Scientist: The target is Replication protein, from bacteria: MSSYEYQSVMNNTKWQEIRNAMNDCSINTIWRIQNFKTKYISNWDGDWFYHFKGNYKSIEWLEIKIENLEEKDQLINILRTINVPGEAKGDVIKVYGYVQNSNSVNYL

The starting nanobody, numbered sequentially along its chain: ELQLVESGGGLVQAGGSLTVSCAASGFALPNYWVGWSRQAPGKERELVAAILDDGSITYADTVKGRFTISRDNAKNTLYLQMNSLKPEDTAMYYCAKWVETGNIVRLYWGQGTQVTVSG

This is the structural model for those sequences.
Amino acid sequence: MSSYEYQSVMNNTKWQEIRNAMNDCSINTIWRIQNFKTKYISNWDGDWFYHFKGNYKSIEWLEIKIENLEEKDQLINILRTINVPGEAKGDVIKVYGYVQNSNSVNYL
Amino acid sequence: ELQLVESGGGLVQAGGSLTVSCAASGFALPNYWVGWSRQAPGKERELVAAILDDGSITYADTVKGRFTISRDNAKNTLYLQMNSLKPEDTAMYYCAKWVETGNIVRLYWGQGTQVTVSG
């Protein structure tokens, strides 16, 4: 019997902190998530307050897309105060909900 | 000793039907977070069907209406009934379970059973 091991690297509190920070900041962003078990990727969505809430345990990763790339460092600094596992690439910041080996988890 | 053993694969004509089985030995199949995945040559493994933690059943869009997941607790066996088979359903089919312990989730699967659909 073969297996993969995944580690949850977020909790409901950290997801809620992201929701509040993105809703409260002046930076225009859109987001999407991948479901951990179904692997479905949502459409891009701009509504943090009404749509980014609920069952956070299903989130494999969150991608945040920056409308204005000049605001990237400001957005990264906001996320750093929350201490989230993730990486930034181009105009997208990815926050990990699960990783397939906790030994190599990067933080922003 | 702990095993998931898939069986019932084979060659079937397009439009036909096939049932694959997964027998668990050494442990009881969980009531939730069990399912089927498949992998075609050169493609990534994809979820086909699963029983979720609320008891609901999810199917991949590509198989909805054609495939049915079920279980027989007395036989400790999970089933996938596949109807209206298409050549694109050709894949190795794996029985899978997810086990949560604290913040760790383990995905287990067996050796798989090959399903080949010829047109």
């Amino acid at each position: 019997m073969s297996s993969y091991e995944y580690q949850s690297v977020m909790n409901n509190t950290k997801w809620q902190e992201i929701r509040n920070a993105m809703n409260d900041c002046s930076i225009n962003t859109i987001w999407r998530i991948q479901n951990f078990k179904t692997k479905y990727i949502s459409n891009w969505d701009g509504d943090w307050f009404y749509h980014f809430k609920g069952n956070y345990k299903s989130i494999e990763w969150l991608e945040i897309k920056i409308e204005n790339l000049e605001e990237k460092d400001q957005l990264i600094n906001i996320l750093r105060t929350i201490n989230v596992p993730g990486e930034a690439k181009g105009d997208v910041i990815k926050v990990y909900g699960y990783v397939q080996n906790s030994n190599s988890v990067n933080y922003l | 000793e702990l095993q998931l053993v898939e069986s019932g694969g084979g060659l079937v004509q397009a439009g036909g039907s096939l049932t694959v089985s997964c027998a668990a030995s050494g442990f009881a199949l969980p009531n939730y977070w069990v399912g089927w995945s498949r992998q075609a040559p050169g493609k990534e493994r994809e979820l086909v069907a699963a029983i979720l933690d609320d008891g609901s059943i999810t199917y991949a869009d590509t198989v909805k209406g054609r495939f049915t997941i079920s279980r027989d607790n007395a036989k400790n066996t999970l089933y996938l009934q596949m109807n209206s088979l298409k050549p694109e359903d050709t894949a190795m089919y794996y029985c899978a379970k997810w086990v949560e312990t604290g913040n760790i989730v383990r995905l287990y699967w067996g050796q798989g059973t090959q399903v080949t659909v010829s047109g």

Colleague: Every structure and binding outcome here is computed rather than measured.

Scientist: Is the R106I variant predicted to be the better binder?

Colleague: No, it is predicted to be comparable. In the binder's CDR3, R106 forms a salt bridge with target E5, whereas isoleucine only grazes target S3, Y4 and E5. New packing elsewhere, against target Y6, F36 and K39, may offset the loss. The starting design remains the parent sequence.

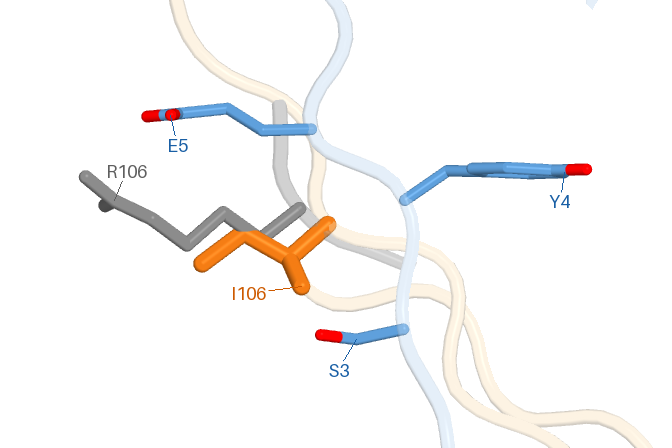
R106I beside target S3, Y4 and E5, with the old side chain gray, the new one orange and target residues blue. The close-ups each come from a single predicted structure, whose polar contacts are dashed; the text counts only contacts that most of the models share.

Scientist: If we make W98Q, do we lose affinity?

Colleague: No, predicted affinity rises greatly. The CDR3 tryptophan rests against target K37, while glutamine only brushes target F36 and K37. Binder L47 gains contact with target K39, and binder R106 with target S3. Perhaps removing the large double ring lets the rest of the interface settle. This variant becomes the parent sequence.

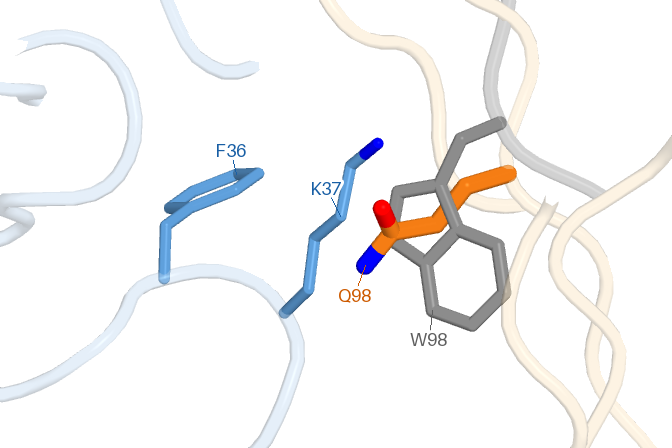
W98Q next to target F36 and K37.

Scientist: Does W33D+V105I+L107E give better affinity than the parent sequence has?

Colleague: No, predicted affinity is far poorer. In the parent sequence, W33 in CDR1 lies against target K37 and hydrogen-bonds to its backbone, while V105 and L107 in CDR3 pair with the backbone of target Y6 and Y4. The variant cannot be placed reliably, and this step doesn't separate the three edits.

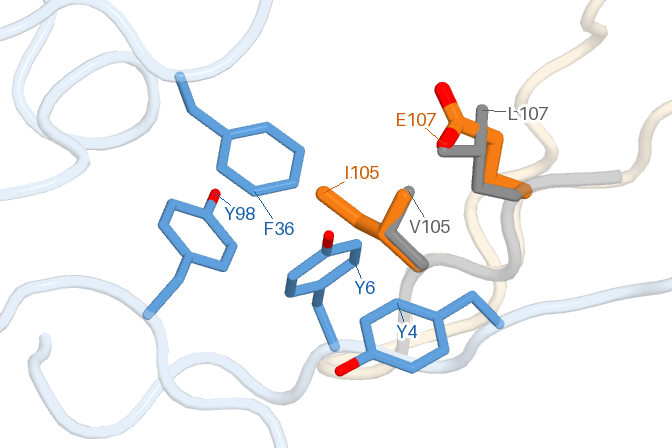
V105I and L107E with target Y4, Y6, F36 and Y98.

Scientist: Does Q98D+E100G+L107I compromise recognition of the target?

Colleague: Yes, modelled recognition suffers badly. Among these CDR3 edits, E100G removes a salt bridge to target K37 and may loosen the loop. Q98D puts a charge near target F36 and K37, and L107I adds branching beside the backbone bond to target Y4. No dependable complex emerges to show which matters.

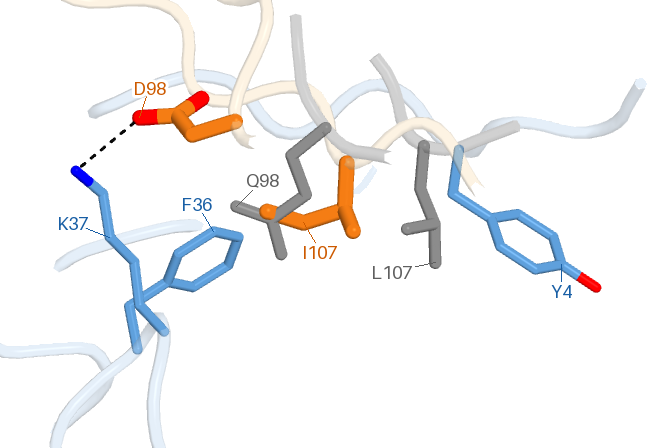
L107I and Q98D with target Y4, F36 and K37.

Scientist: Is R106W predicted to bind better?

Colleague: No, far worse. The arginine contacts target S3 and forms the salt bridge with E5; with tryptophan, the binder's placement is uncertain. Since isoleucine gives up that bridge harmlessly in the starting design, the ring's bulk is a likelier cause than the lost charge.

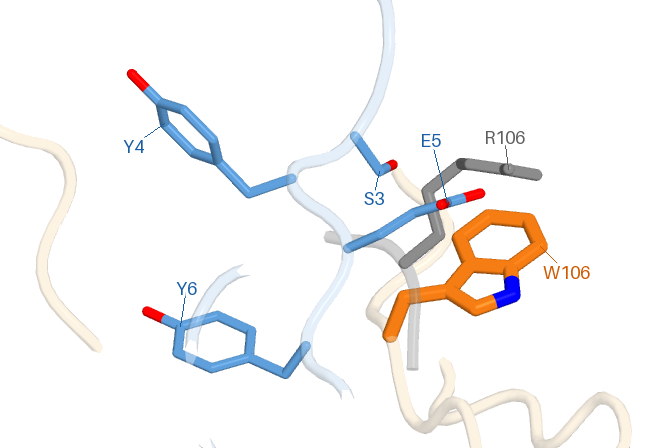
R106W alongside target S3, Y4, E5 and Y6.

Scientist: If we make D53P+N103S+R106N, do we lose affinity?

Colleague: Yes, expected affinity falls sharply, with no clear binding arrangement. The edits remove salt bridges from D53 in CDR2 to target K37 and from binder R106 to target E5, and proline may distort CDR2. N103 in CDR3 bonds to target S8 through its backbone, which serine could in principle preserve, but the effects can't be separated.

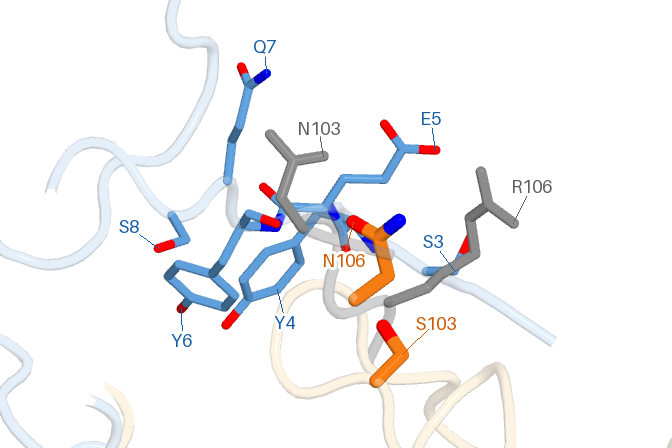
R106N and N103S, overlaid on the parent sequence's pose, along target S3 through S8.

Scientist: Does L107M improve on the affinity of the parent sequence?

Colleague: No, computed affinity is about equal. Methionine keeps the backbone hydrogen bond to target Y4 and adds packing against that tyrosine. The extra contact brings no evident benefit, so the parent sequence still carries only W98Q.

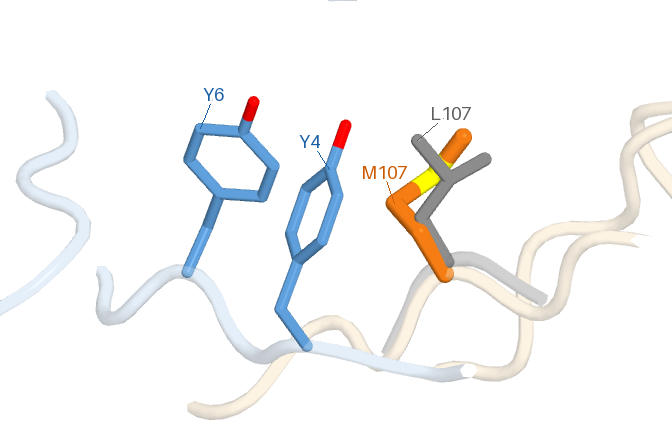
L107M near target Y4 and Y6.

Scientist: Does N103T+R106N+Y108W compromise recognition?

Colleague: Yes, severely, according to the prediction. Binder N103 pairs with the backbone of target S8, R106 bridges to target E5, and Y108, also in CDR3, lies against target M1 and S3. The variant has no trustworthy placement. It shares R106N with another poor variant, but that edit never appears alone.

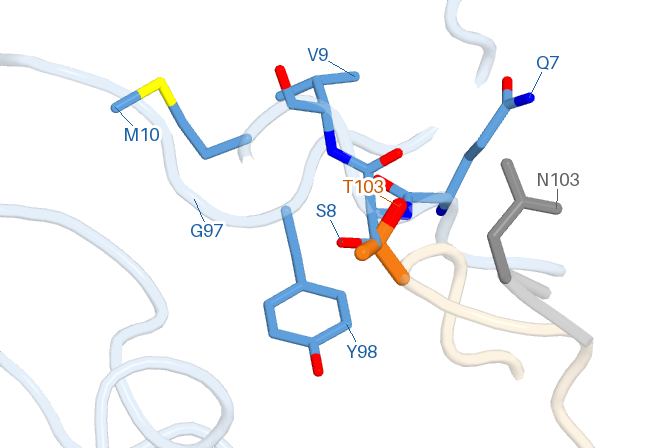
N103T, overlaid on the parent sequence's pose, near target Q7, S8, V9 and M10.

Scientist: Is Q98F+V105I+L107E predicted to be the better binder?

Colleague: No, it is predicted to be comparable, so the parent sequence stays. Binder F98 makes no steady contact. Binder I105 and E107 keep their backbone bonds, the first also reaching target Y98 and the second hydrogen-bonding to target Y6. Binder W33 gains target F36 but loses its hydrogen bond to target K37, while binder E100 loses its salt bridge and L52 its contact with target T38. Gains and losses may cancel.

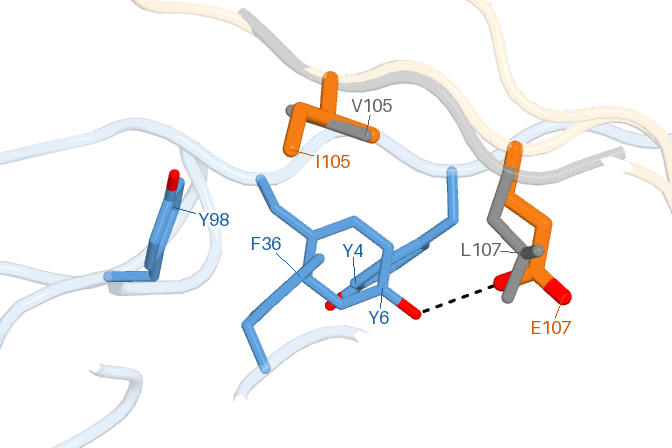
V105I and L107E among target Y4, Y6, F36 and Y98.

Scientist: Does making E100R+I104L+Y108L cost us affinity?

Colleague: Yes, predicted affinity drops a long way. E100R turns the acid paired with target K37 into a positive side chain that could repel it. The other CDR3 edits reshape residues touching target E5, M1 and S3. Without a reliable structure, repulsion is only one candidate.

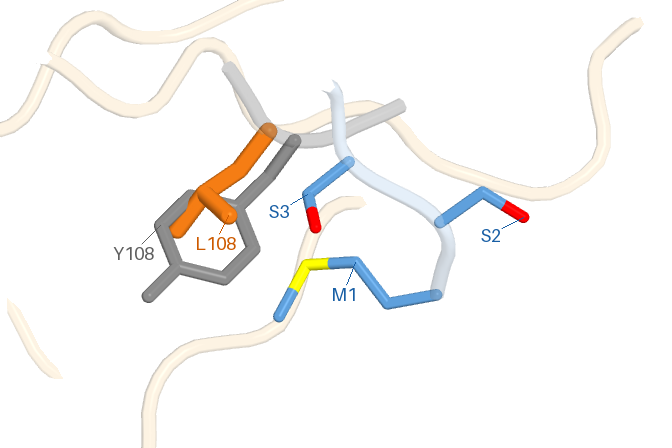
Y108L beside target M1, S2 and S3.

Scientist: Does L52Y+E100D+V105M give better affinity than the parent sequence?

Colleague: No, modelled affinity is much poorer, and the binding geometry is unresolved. L52 in CDR2 fits against target K37 and T38, where tyrosine may be too large. E100D shortens the acid reaching target K37, and V105M lengthens the side chain against target F36. Any of them could contribute.

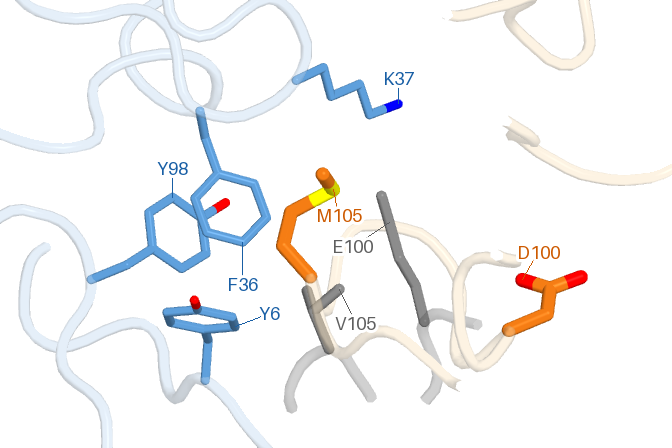
V105M and E100D, overlaid on the parent sequence's pose, with target Y6, F36, K37 and Y98.

Scientist: Does W33D alone compromise recognition?

Colleague: Yes, predicted recognition is greatly weakened, with no settled complex. An acid might seem a good partner for target K37, but aspartate lacks both tryptophan's broad face and its hydrogen-bond donor for the lysine's backbone. This edit could be enough to explain the result for W33D+V105I+L107E.

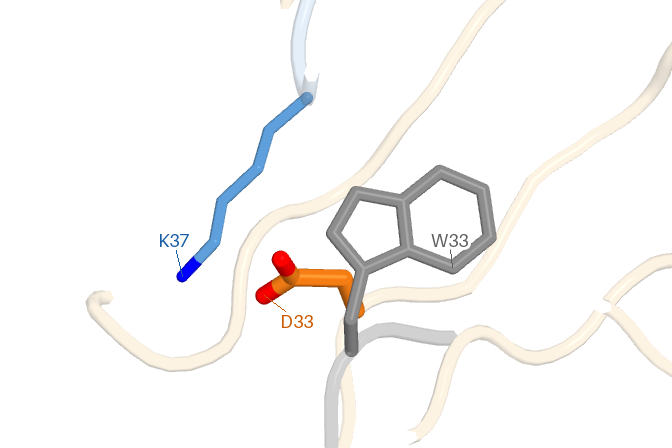
W33D next to target K37.

Scientist: Is L52F+Q98F+N103I predicted to bind better?

Colleague: No, far worse. L52F enlarges the side chain against target K37 and T38, Q98F replaces a residue in light contact with the same loop, and N103I puts a hydrophobic group by target S8. The new contacts are uncertain. Q98F is tolerated in another combination, which points tentatively to the other two.

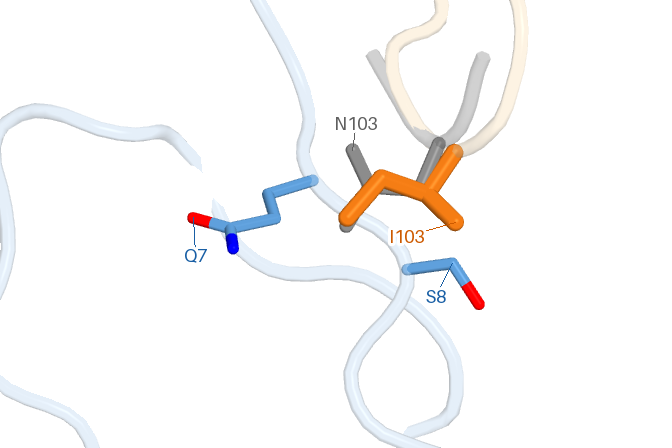
N103I beside target Q7 and S8.

Scientist: If we make E100W+V105W+Y108S, do we lose affinity?

Colleague: Yes, computed affinity falls steeply. Tryptophans replace the acid bridging to target K37 and the small valine against target F36, while serine replaces the ring against target M1 and S3. Crowding and lost contacts are both plausible, but there is no firm structure to decide between them.

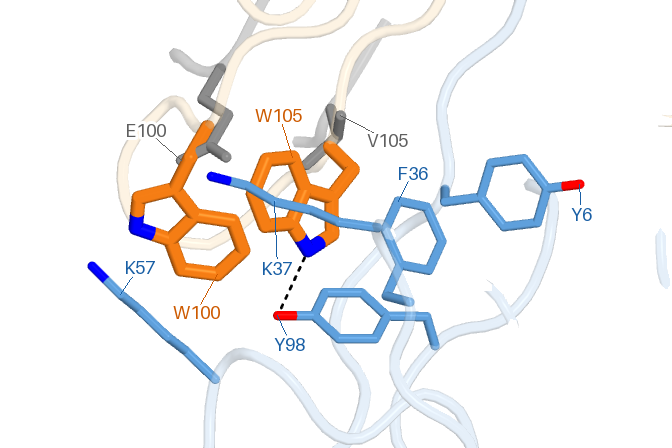
V105W and E100W with target Y6, F36, K37, K57 and Y98.

Scientist: Does D53W give better affinity than the parent sequence has?

Colleague: No, expected affinity is far poorer, and the binder finds no definite position. Aspartate forms a salt bridge with target K37, which tryptophan cannot do. The lost charge, the added bulk or both may be responsible.

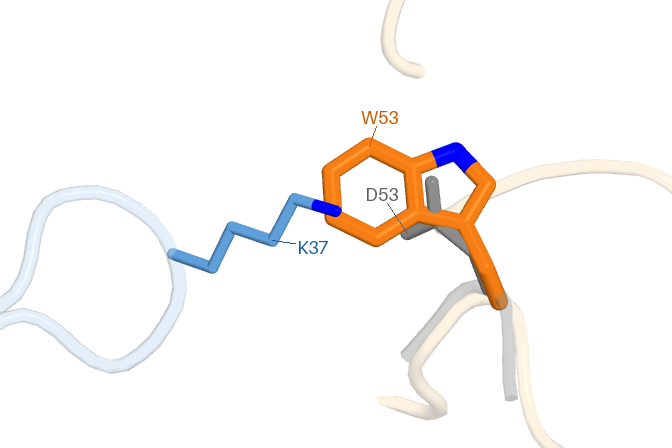
D53W, overlaid on the parent sequence's pose, near target K37.

Scientist: Does L52F by itself compromise recognition?

Colleague: Yes, heavily, in the prediction. Leucine nestles against target K37 and T38, and phenylalanine yields no reliable fit. Both are hydrophobic, so size and shape probably matter here. That also fits the poor combinations containing L52F or L52Y.

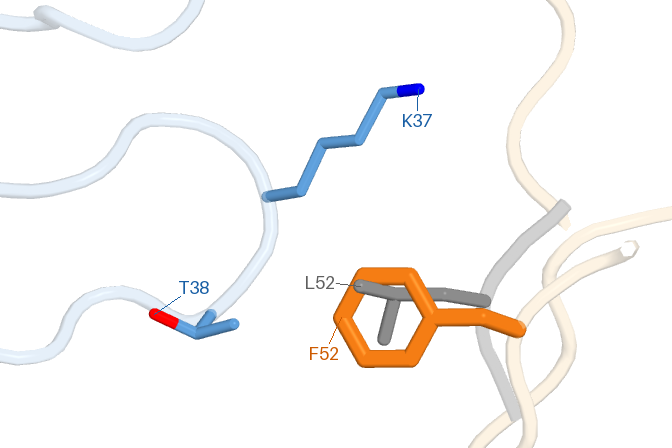
L52F beside target K37 and T38.

Scientist: Is the R106T variant predicted to be the better binder?

Colleague: Yes, it is predicted to be better. Threonine still touches target E5, but gives up the salt bridge and the contact with target S3, so contacts alone don't explain the gain. Its neighbours pair with a target strand, and a small, polar, strand-favoring residue may suit that stretch. R106T joins W98Q in the parent sequence.

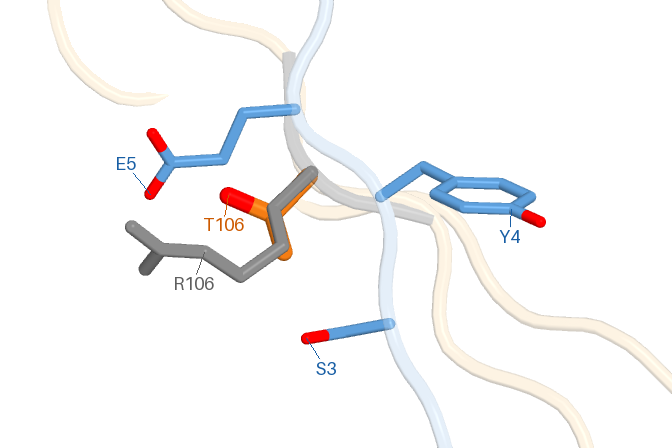
R106T alongside target S3, Y4 and E5.

Scientist: If we make F27L+V105I+Y108P, do we lose affinity?

Colleague: Yes, the predicted loss is large, with no credible docking arrangement. F27 in CDR1 and binder Y108 both touch target M1, while V105I, beside target F36, is tolerated in another combination. Proline could disrupt the neighbouring backbone pairing, though its effect isn't isolated.

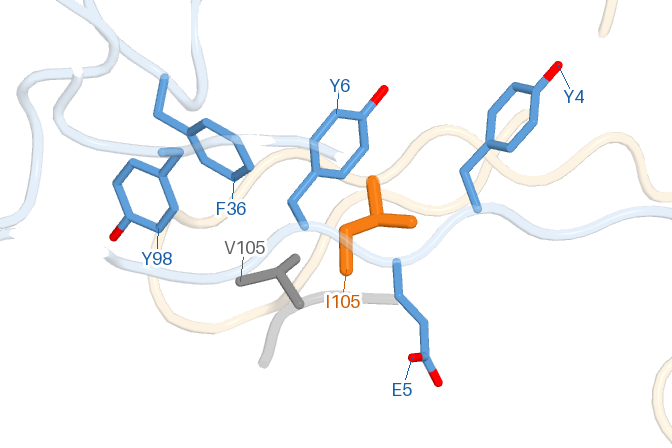
V105I, overlaid on the parent sequence's pose, with target Y4, E5, Y6, F36 and Y98.

Scientist: Does D53E+L107E+Y108S give better affinity than the parent sequence?

Colleague: Yes, predicted affinity is better, and all three edits are kept. Binder E53 preserves the salt bridge to target K37. Binder E107 keeps the backbone bond to target Y4 but loses packing against Y6, and binder S108 touches target M1 but no longer S3. Binder E100 leaves target K37 and pairs with target K57. These contacts don't clearly explain the gain, and no single edit can take the credit.

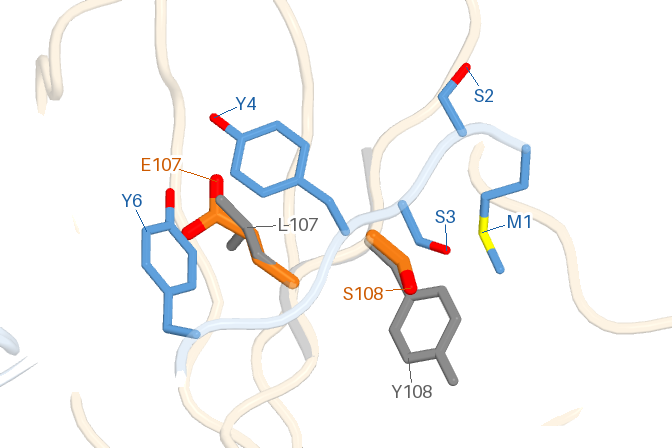
L107E and Y108S with target M1, S2, S3, Y4 and Y6.

Scientist: Which design ranks highest overall?

Colleague: The one carrying D53E+W98Q+R106T+L107E+Y108S, which has a confidently modelled interface and is predicted to bind far better than the start: ELQLVESGGGLVQAGGSLTVSCAASGFALPNYWVGWSRQAPGKERELVAAILEDGSITYADTVKGRFTISRDNAKNTLYLQMNSLKPEDTAMYYCAKQVETGNIVTESWGQGTQVTVSG

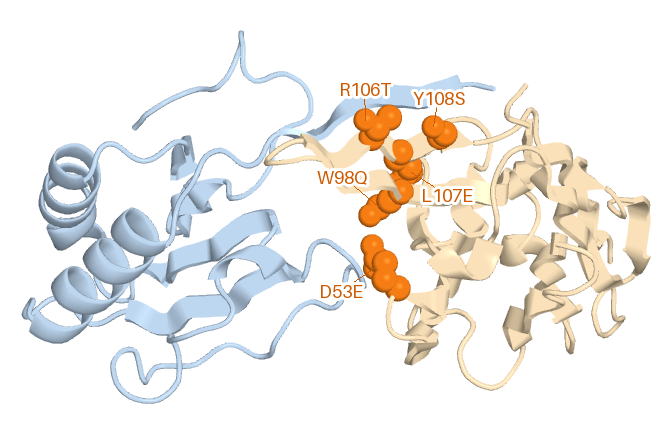
The whole final complex, with the target pale blue, the binder pale orange and side chains that differ from the start as orange spheres.

Scientist: What does this target want from a binder?

Colleague: The predictions favor a binder that pairs with the target's N-terminal strand. Binder positions 103, 105, 107 and 109 make backbone hydrogen bonds to target S8, Y6, Y4 and S2, respectively. Side chains there have some freedom: 107 accepts leucine, methionine or, in combination, glutamate. Valine at 105 suits target F36, threonine is favored over arginine at 106, and 108 need not be aromatic.

They also favor a close fit around the target's K37 loop, with binder W33 supplying a broad ring and a hydrogen bond, L52 a compact hydrophobic contact, and an acid at 53 the salt bridge. Nearby, at binder position 98, glutamine does far better than tryptophan despite making little contact.

The clearest edits to avoid are W33D, L52F, D53W and R106W, each predicted to be very damaging alone. Prolines at 53 or 108 and replacements of binder E100 appear only in poor combinations, so the case against them is less certain.